# A minibinder against papillomavirus E6, residue by residue

The starting design was a 65-residue minibinder that laid its second and third helices and its C-terminal tail against papillomavirus protein E6.

Target sequence: MEPRTLQELGLLFGITFGDLYLPCAFCNDILTFLDKSAFAFGQFTIAWRDGYPYGICRHCARTAAAYDMKFHLQKTVCVTEVESVTGIAFRDINVRCSACLRTLLPHEKGVLEAQHVSVHLIRNRWLARCTLCLTLH

Starting design: MSRAARRLLELMEKRERGEATPEEFREAMDIMLAMIDSGQLSEDEKDLLRSYLEMLPGFPSEFFN

In silico complex, binder last:
Amino acid sequence: MEPRTLQELGLLFGITFGDLYLPCAFCNDILTFLDKSAFAFGQFTIAWRDGYPYGICRHCARTAAAYDMKFHLQKTVCVTEVESVTGIAFRDINVRCSACLRTLLPHEKGVLEAQHVSVHLIRNRWLARCTLCLTLH
Amino acid sequence: MSRAARRLLELMEKRERGEATPEEFREAMDIMLAMIDSGQLSEDEKDLLRSYLEMLPGFPSEFFN
Repeated sequence: MEPRTLQELGLLFGITFGDLYLPCAFCNDILTFLDKSAFAFGQFTIAWRDGYPYGICRHCARTAAAYDMKFHLQKTVCVTEVESVTGIAFRDINVRCSACLRTLLPHEKGVLEAQHVSVHLIRNRWLARCTLCLTLH
Repeated sequence: MSRAARRLLELMEKRERGEATPEEFREAMDIMLAMIDSGQLSEDEKDLLRSYLEMLPGFPSEFFN
């Protein structure tokens, strides 16, 4: 089976992910250590193309997120409406950041609830800003 | 068409000829982000963005758990 995470890929080659040579699927540049760290922390999976592994660097992830917001946004609602529409508690919904695509941590979803921050439906997935991207406004 | 869009078109043509460098791929991504953030886009500019990015099916969910 092909590895799905950076950690699994590192295990396959017997090295830490800091030593992995991983190209970005969008810009073909090699992910830096910080890009690989963000990829792993953000719970991204590796894309395998013709037997070669690809990731996504932070810059391309932000560009991809911006594109999806511009062209694939279906609706913007509050957390309460998300729960009403889905019948699922917001804390139990997997949410990625609308600006950088990383998976939100449980406390970050709590911040969205407390501050009544907007939640976006994009390509049939719920996205909202993570704590870092909220503070950049 | 804006200056940013003309440069993006030039970079896309270089890519098609196999002449784009890694730095030029990154420049193209930078320009697209700036165009998206700048506000209202002409229909030609929207078509240019779609042409570049929609050639990557599964994007970006290909990278999601």

Helix 2 ran from the target's F26–D29 loop along the target helix bearing T63 and Y67. Helix 3 met target Y67 and F71, while the tail spread three phenylalanines over largely nonpolar surfaces. All structures and effects on binding described here were computed predictions, with nothing measured in a laboratory. Residues belong to the binder unless marked as the target's.

## The aromatic tail

F63L was predicted to weaken binding. F63 had nestled among target A25, F26, F39, A47, G55 and I56, with a backbone hydrogen bond to target T45. The variant could not be placed reliably, but leucine probably filled this pocket less well than the ring.

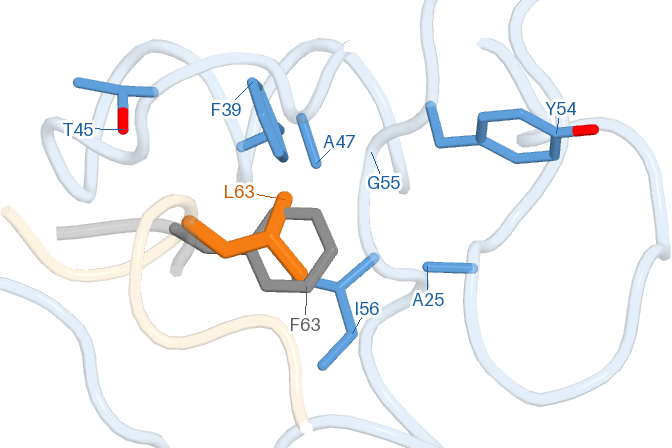
F63L, with the old side chain in gray, the new one in orange, and target residues including F39, T45 and I56 in blue. Dashes in these pictures mark polar contacts in a single prediction; the text counts only contacts that most of the models share.

F59L was predicted to be neutral, leaving the starting design as the running best. F59 had rested against target F26, A64 and Y67. Leucine may supply enough nonpolar surface here, although its own contacts were uncertain.

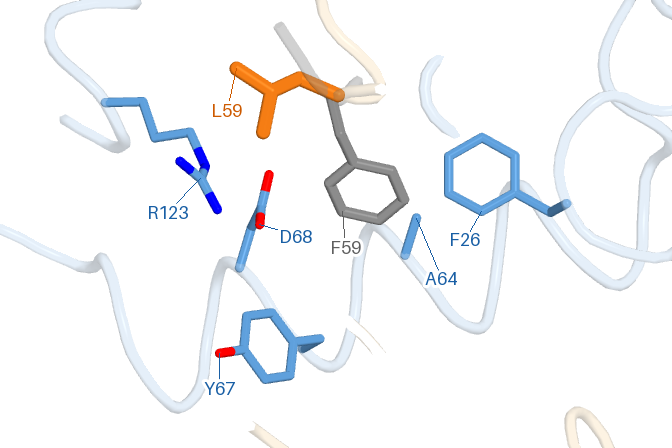
F59L beside target F26, A64 and Y67.

## Around target Y67 and F71

R50M, in helix 3, underperformed in silico. Arginine had lain against target F71, and the variant had no dependable pose. Methionine lacks the positive charge that can attract an aromatic ring, which is one possible explanation.

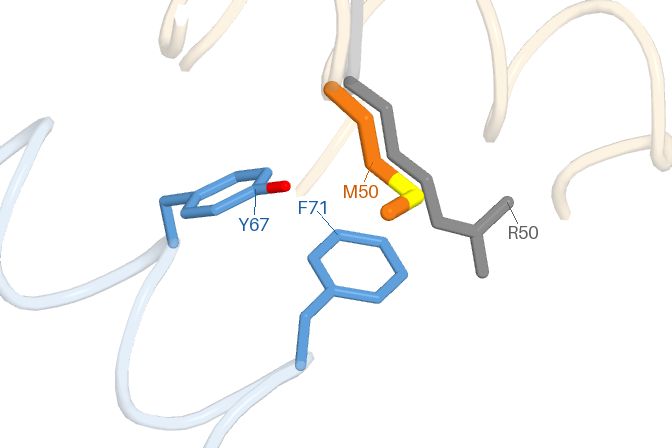
R50M near target Y67 and F71.

Next door, L49Q was predicted to impair binding. L49 had also touched target F71. Where glutamine settled was unclear, but a polar amide is plausibly a poorer partner for that hydrophobic ring.

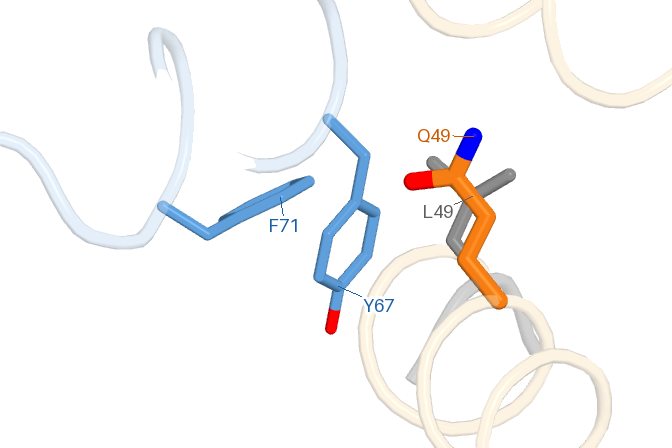
L49Q near target Y67 and F71.

F59I was predicted to be deleterious. Whether isoleucine kept the tail's contacts with target F26, A64 and Y67 could not be established. Since its isomer leucine was tolerated, the trouble may have been shape: isoleucine branches closer to the backbone.

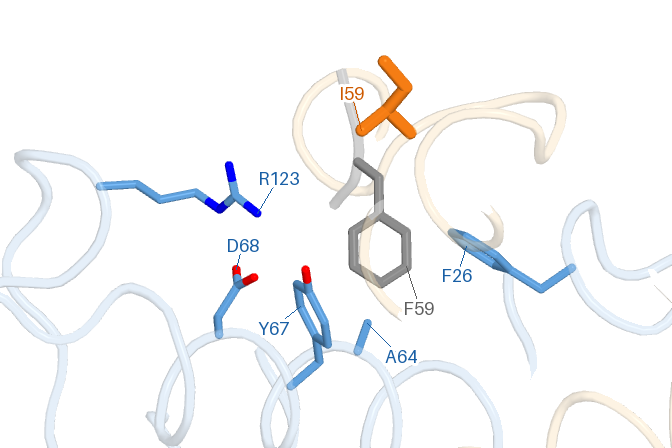
F59I beside target F26, A64 and Y67.

I36F, in helix 2, was predicted to diminish binding. Isoleucine had fitted against target A66 and Y67. No trustworthy arrangement emerged for the variant, whose ring may have been too bulky for the space between the helices.

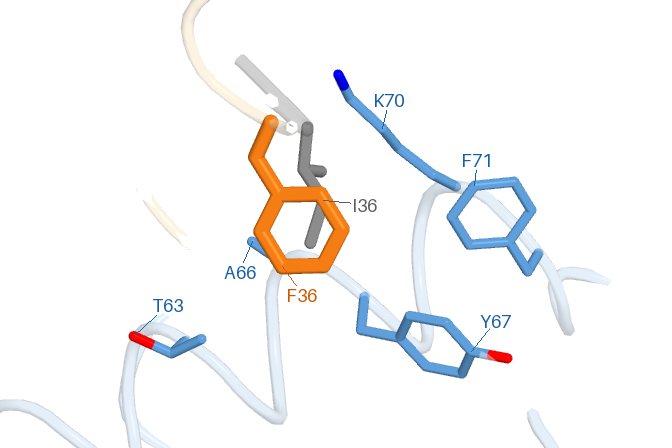
I36F facing target A66, Y67 and K70.

## The start of helix 2

P22D underperformed the running best in silico. Proline had only grazed target C27, and aspartate's placement was unresolved. The new negative charge may have been unwelcome near target D29.

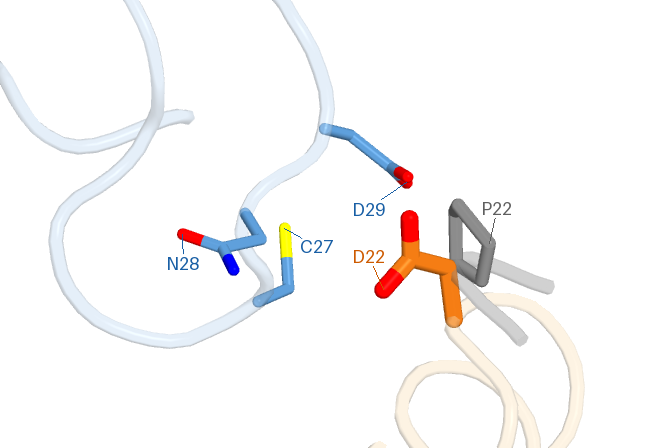
P22D near target C27, N28 and D29.

F25A was predicted to strengthen binding greatly and became the running best. Phenylalanine had contacted target C27, whereas alanine touched both target C27 and N28. R15, in helix 1, gained hydrogen bonds to target N28 and to the backbone of target A25 and F26. Meanwhile, R50 lost contact with target F71, and E54 with target Y67. Removing the ring apparently let the binder settle closer to the target loop.

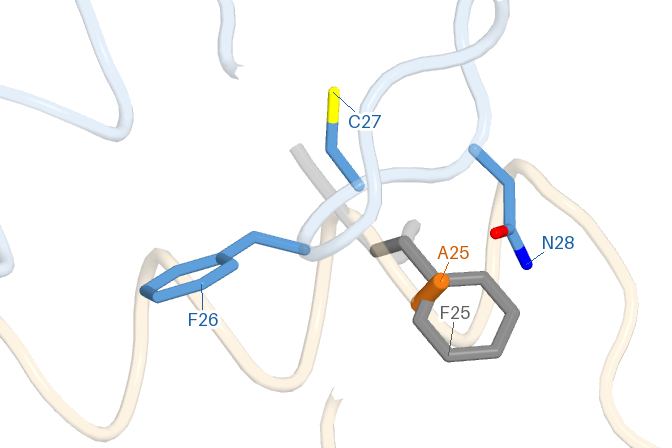
F25A beside target F26, C27 and N28.

## The binder's loops

Added to F25A, Q40P was predicted to impair binding severely. Both residues, in the loop between helices 2 and 3, merely brushed target K70. Elsewhere, contacts disappeared between binder A25 and target N28, M29 and target C27, and E62 and target A47. Proline's restricted backbone may have shifted how the whole binder sat.

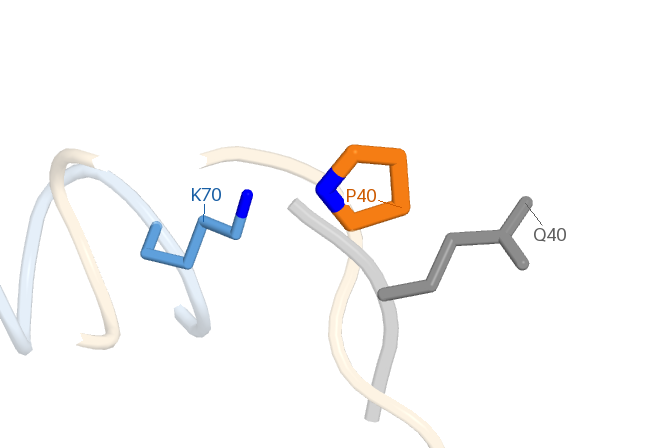
Q40P near target K70.

P57F was predicted to be strongly deleterious. This tail proline had lain against target A25, R49 and Y54, and the variant yielded no reliable complex. Phenylalanine could have crowded the site or relaxed a bend that positioned the tail.

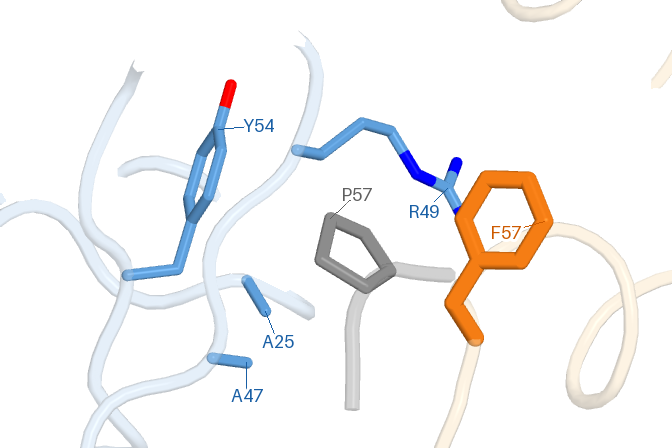
P57F, overlaid on the earlier design's pose, with target A25, R49 and Y54.

## Helix 3 and the tail

L53A was predicted to improve binding and joined F25A in the running best. Leucine had touched target F26 and Y67, and alanine kept only the latter. Helix 2 gained packing from M32 onto target Y67 and from D30 onto target H59, plus a backbone hydrogen bond between M29 and target T63. R15 lost its bonds to target A25 and N28, and binder A25 lost contact with target N28. The smaller side chain seems to have let helix 2 sit more snugly.

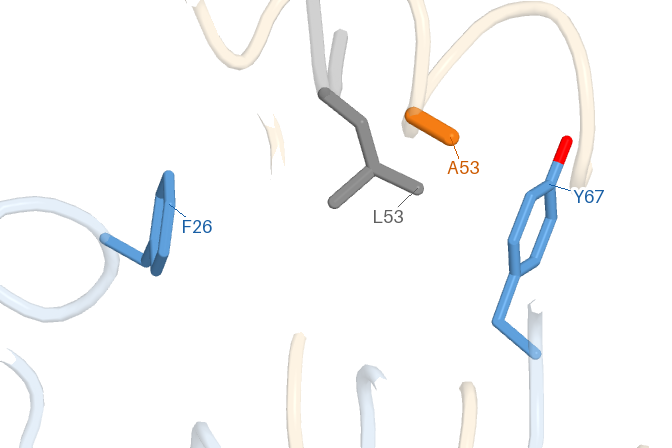
L53A beside target F26 and Y67.

F59Y was predicted to weaken binding. Tyrosine touched target F26, A64 and Y67 just as phenylalanine had, so the contacts did not explain the result. Burying the added hydroxyl may have carried a cost.

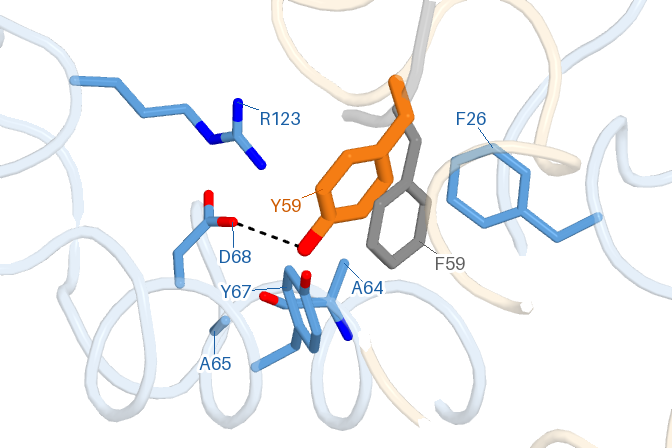
F59Y among target F26, A64, Y67 and D68.

For E62D, the predicted effect was neutral, and the change was not kept. The shorter acid lost contact with target A47 but preserved the salt bridge to target R49, suggesting that charge mattered more than reach at this tail position.

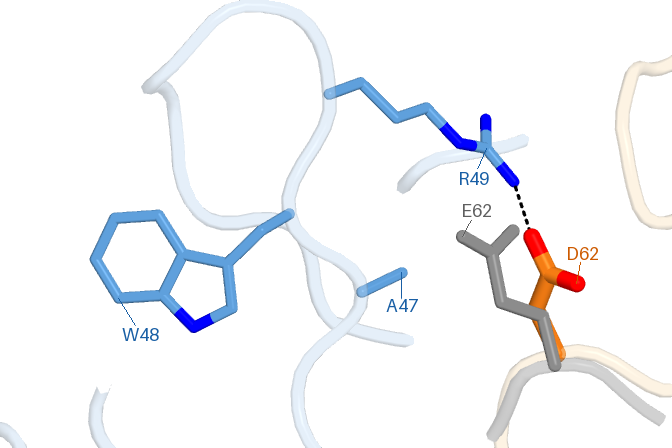
E62D near target A47, W48 and R49.

## The faces of helices 2 and 3

I36Y underperformed badly in silico. In the running best, I36 touched target A66, Y67 and K70, but tyrosine could not be positioned with confidence. Together with I36F, this suggested a site with little room for an aromatic ring.

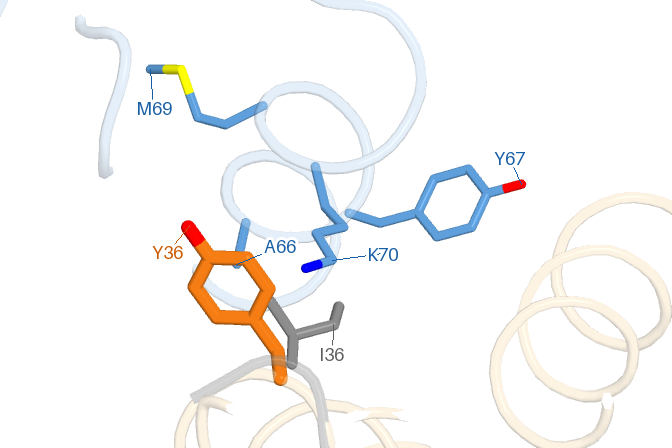
I36Y facing target A66, Y67 and K70.

P22E was predicted to diminish binding. Glutamate kept the contact that proline now made with target N28, but brought its charge close to target D29. Repulsion would fit both acids tried here, as would the loss of a proline that shaped the start of the helix.

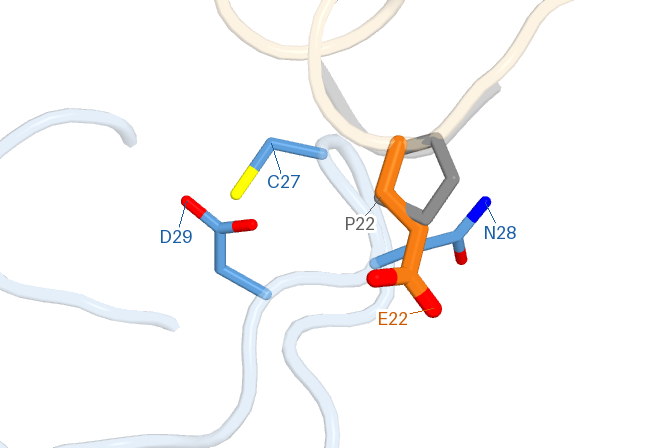
P22E near target C27, N28 and D29.

A53S was predicted to be deleterious. Serine retained alanine's packing against target Y67 and added a hydrogen bond to it, so the contacts alone gave no explanation. The bond may not have repaid the cost of stripping water from the hydroxyl, and serine also favors helices less than alanine does.

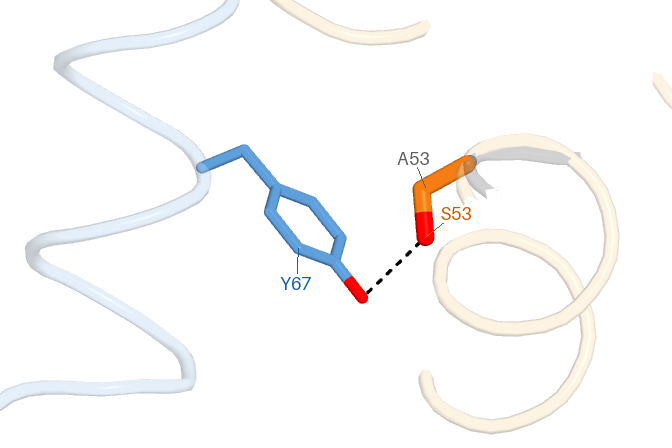
A53S beside target Y67.

M29T was predicted to weaken binding sharply. Methionine had spanned target F26, C60 and T63, with a backbone hydrogen bond to the last. Threonine reached only target C60, and a new contact between M32 and target T63 evidently did not compensate. The short, branched side chain probably left this hollow underfilled.

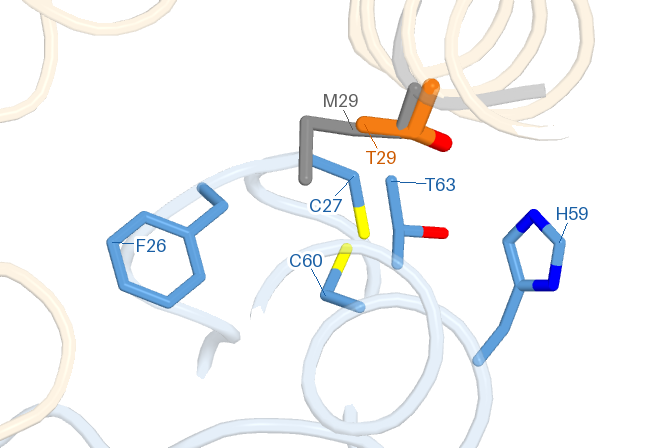
M29T among target F26, C60 and T63.

## The whole interface

The best design overall was F25A+L53A, which far outperformed the start in silico and had a confidently predicted interface.

Final design: MSRAARRLLELMEKRERGEATPEEAREAMDIMLAMIDSGQLSEDEKDLLRSYAEMLPGFPSEFFN

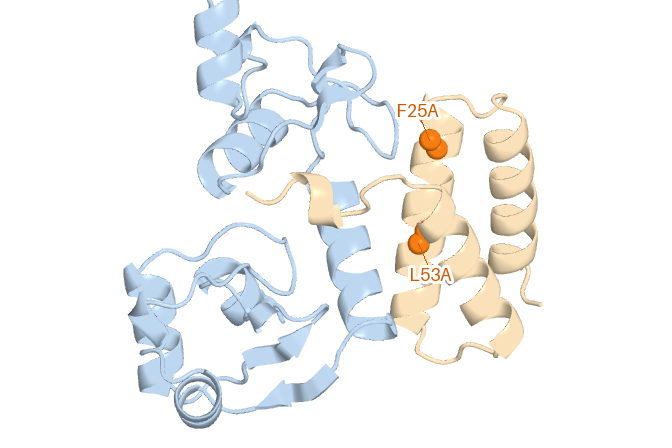
The final complex, with the target in pale blue, the binder in pale orange and the side chains of F25A+L53A as orange spheres.

Against E6, the predictions favor a closely fitted hydrophobic interface. On the helices, that means a long methionine at binder position 29, a compact aliphatic residue at 36, and leucine at 49 and arginine at 50 beside target F71. In the tail, they favor phenylalanine in the pocket at 63 and phenylalanine or leucine at 59, while either acid at 62 can pair with target R49. Alanine is preferred at 25 and 53, probably because it lets neighboring residues approach the target.

The predictions disfavor aromatic rings at 36, acids at 22, isoleucine or tyrosine at 59, and the polar replacements tried at 29, 49 and 53. In the loops, they favor keeping proline at 57 and avoiding it at 40.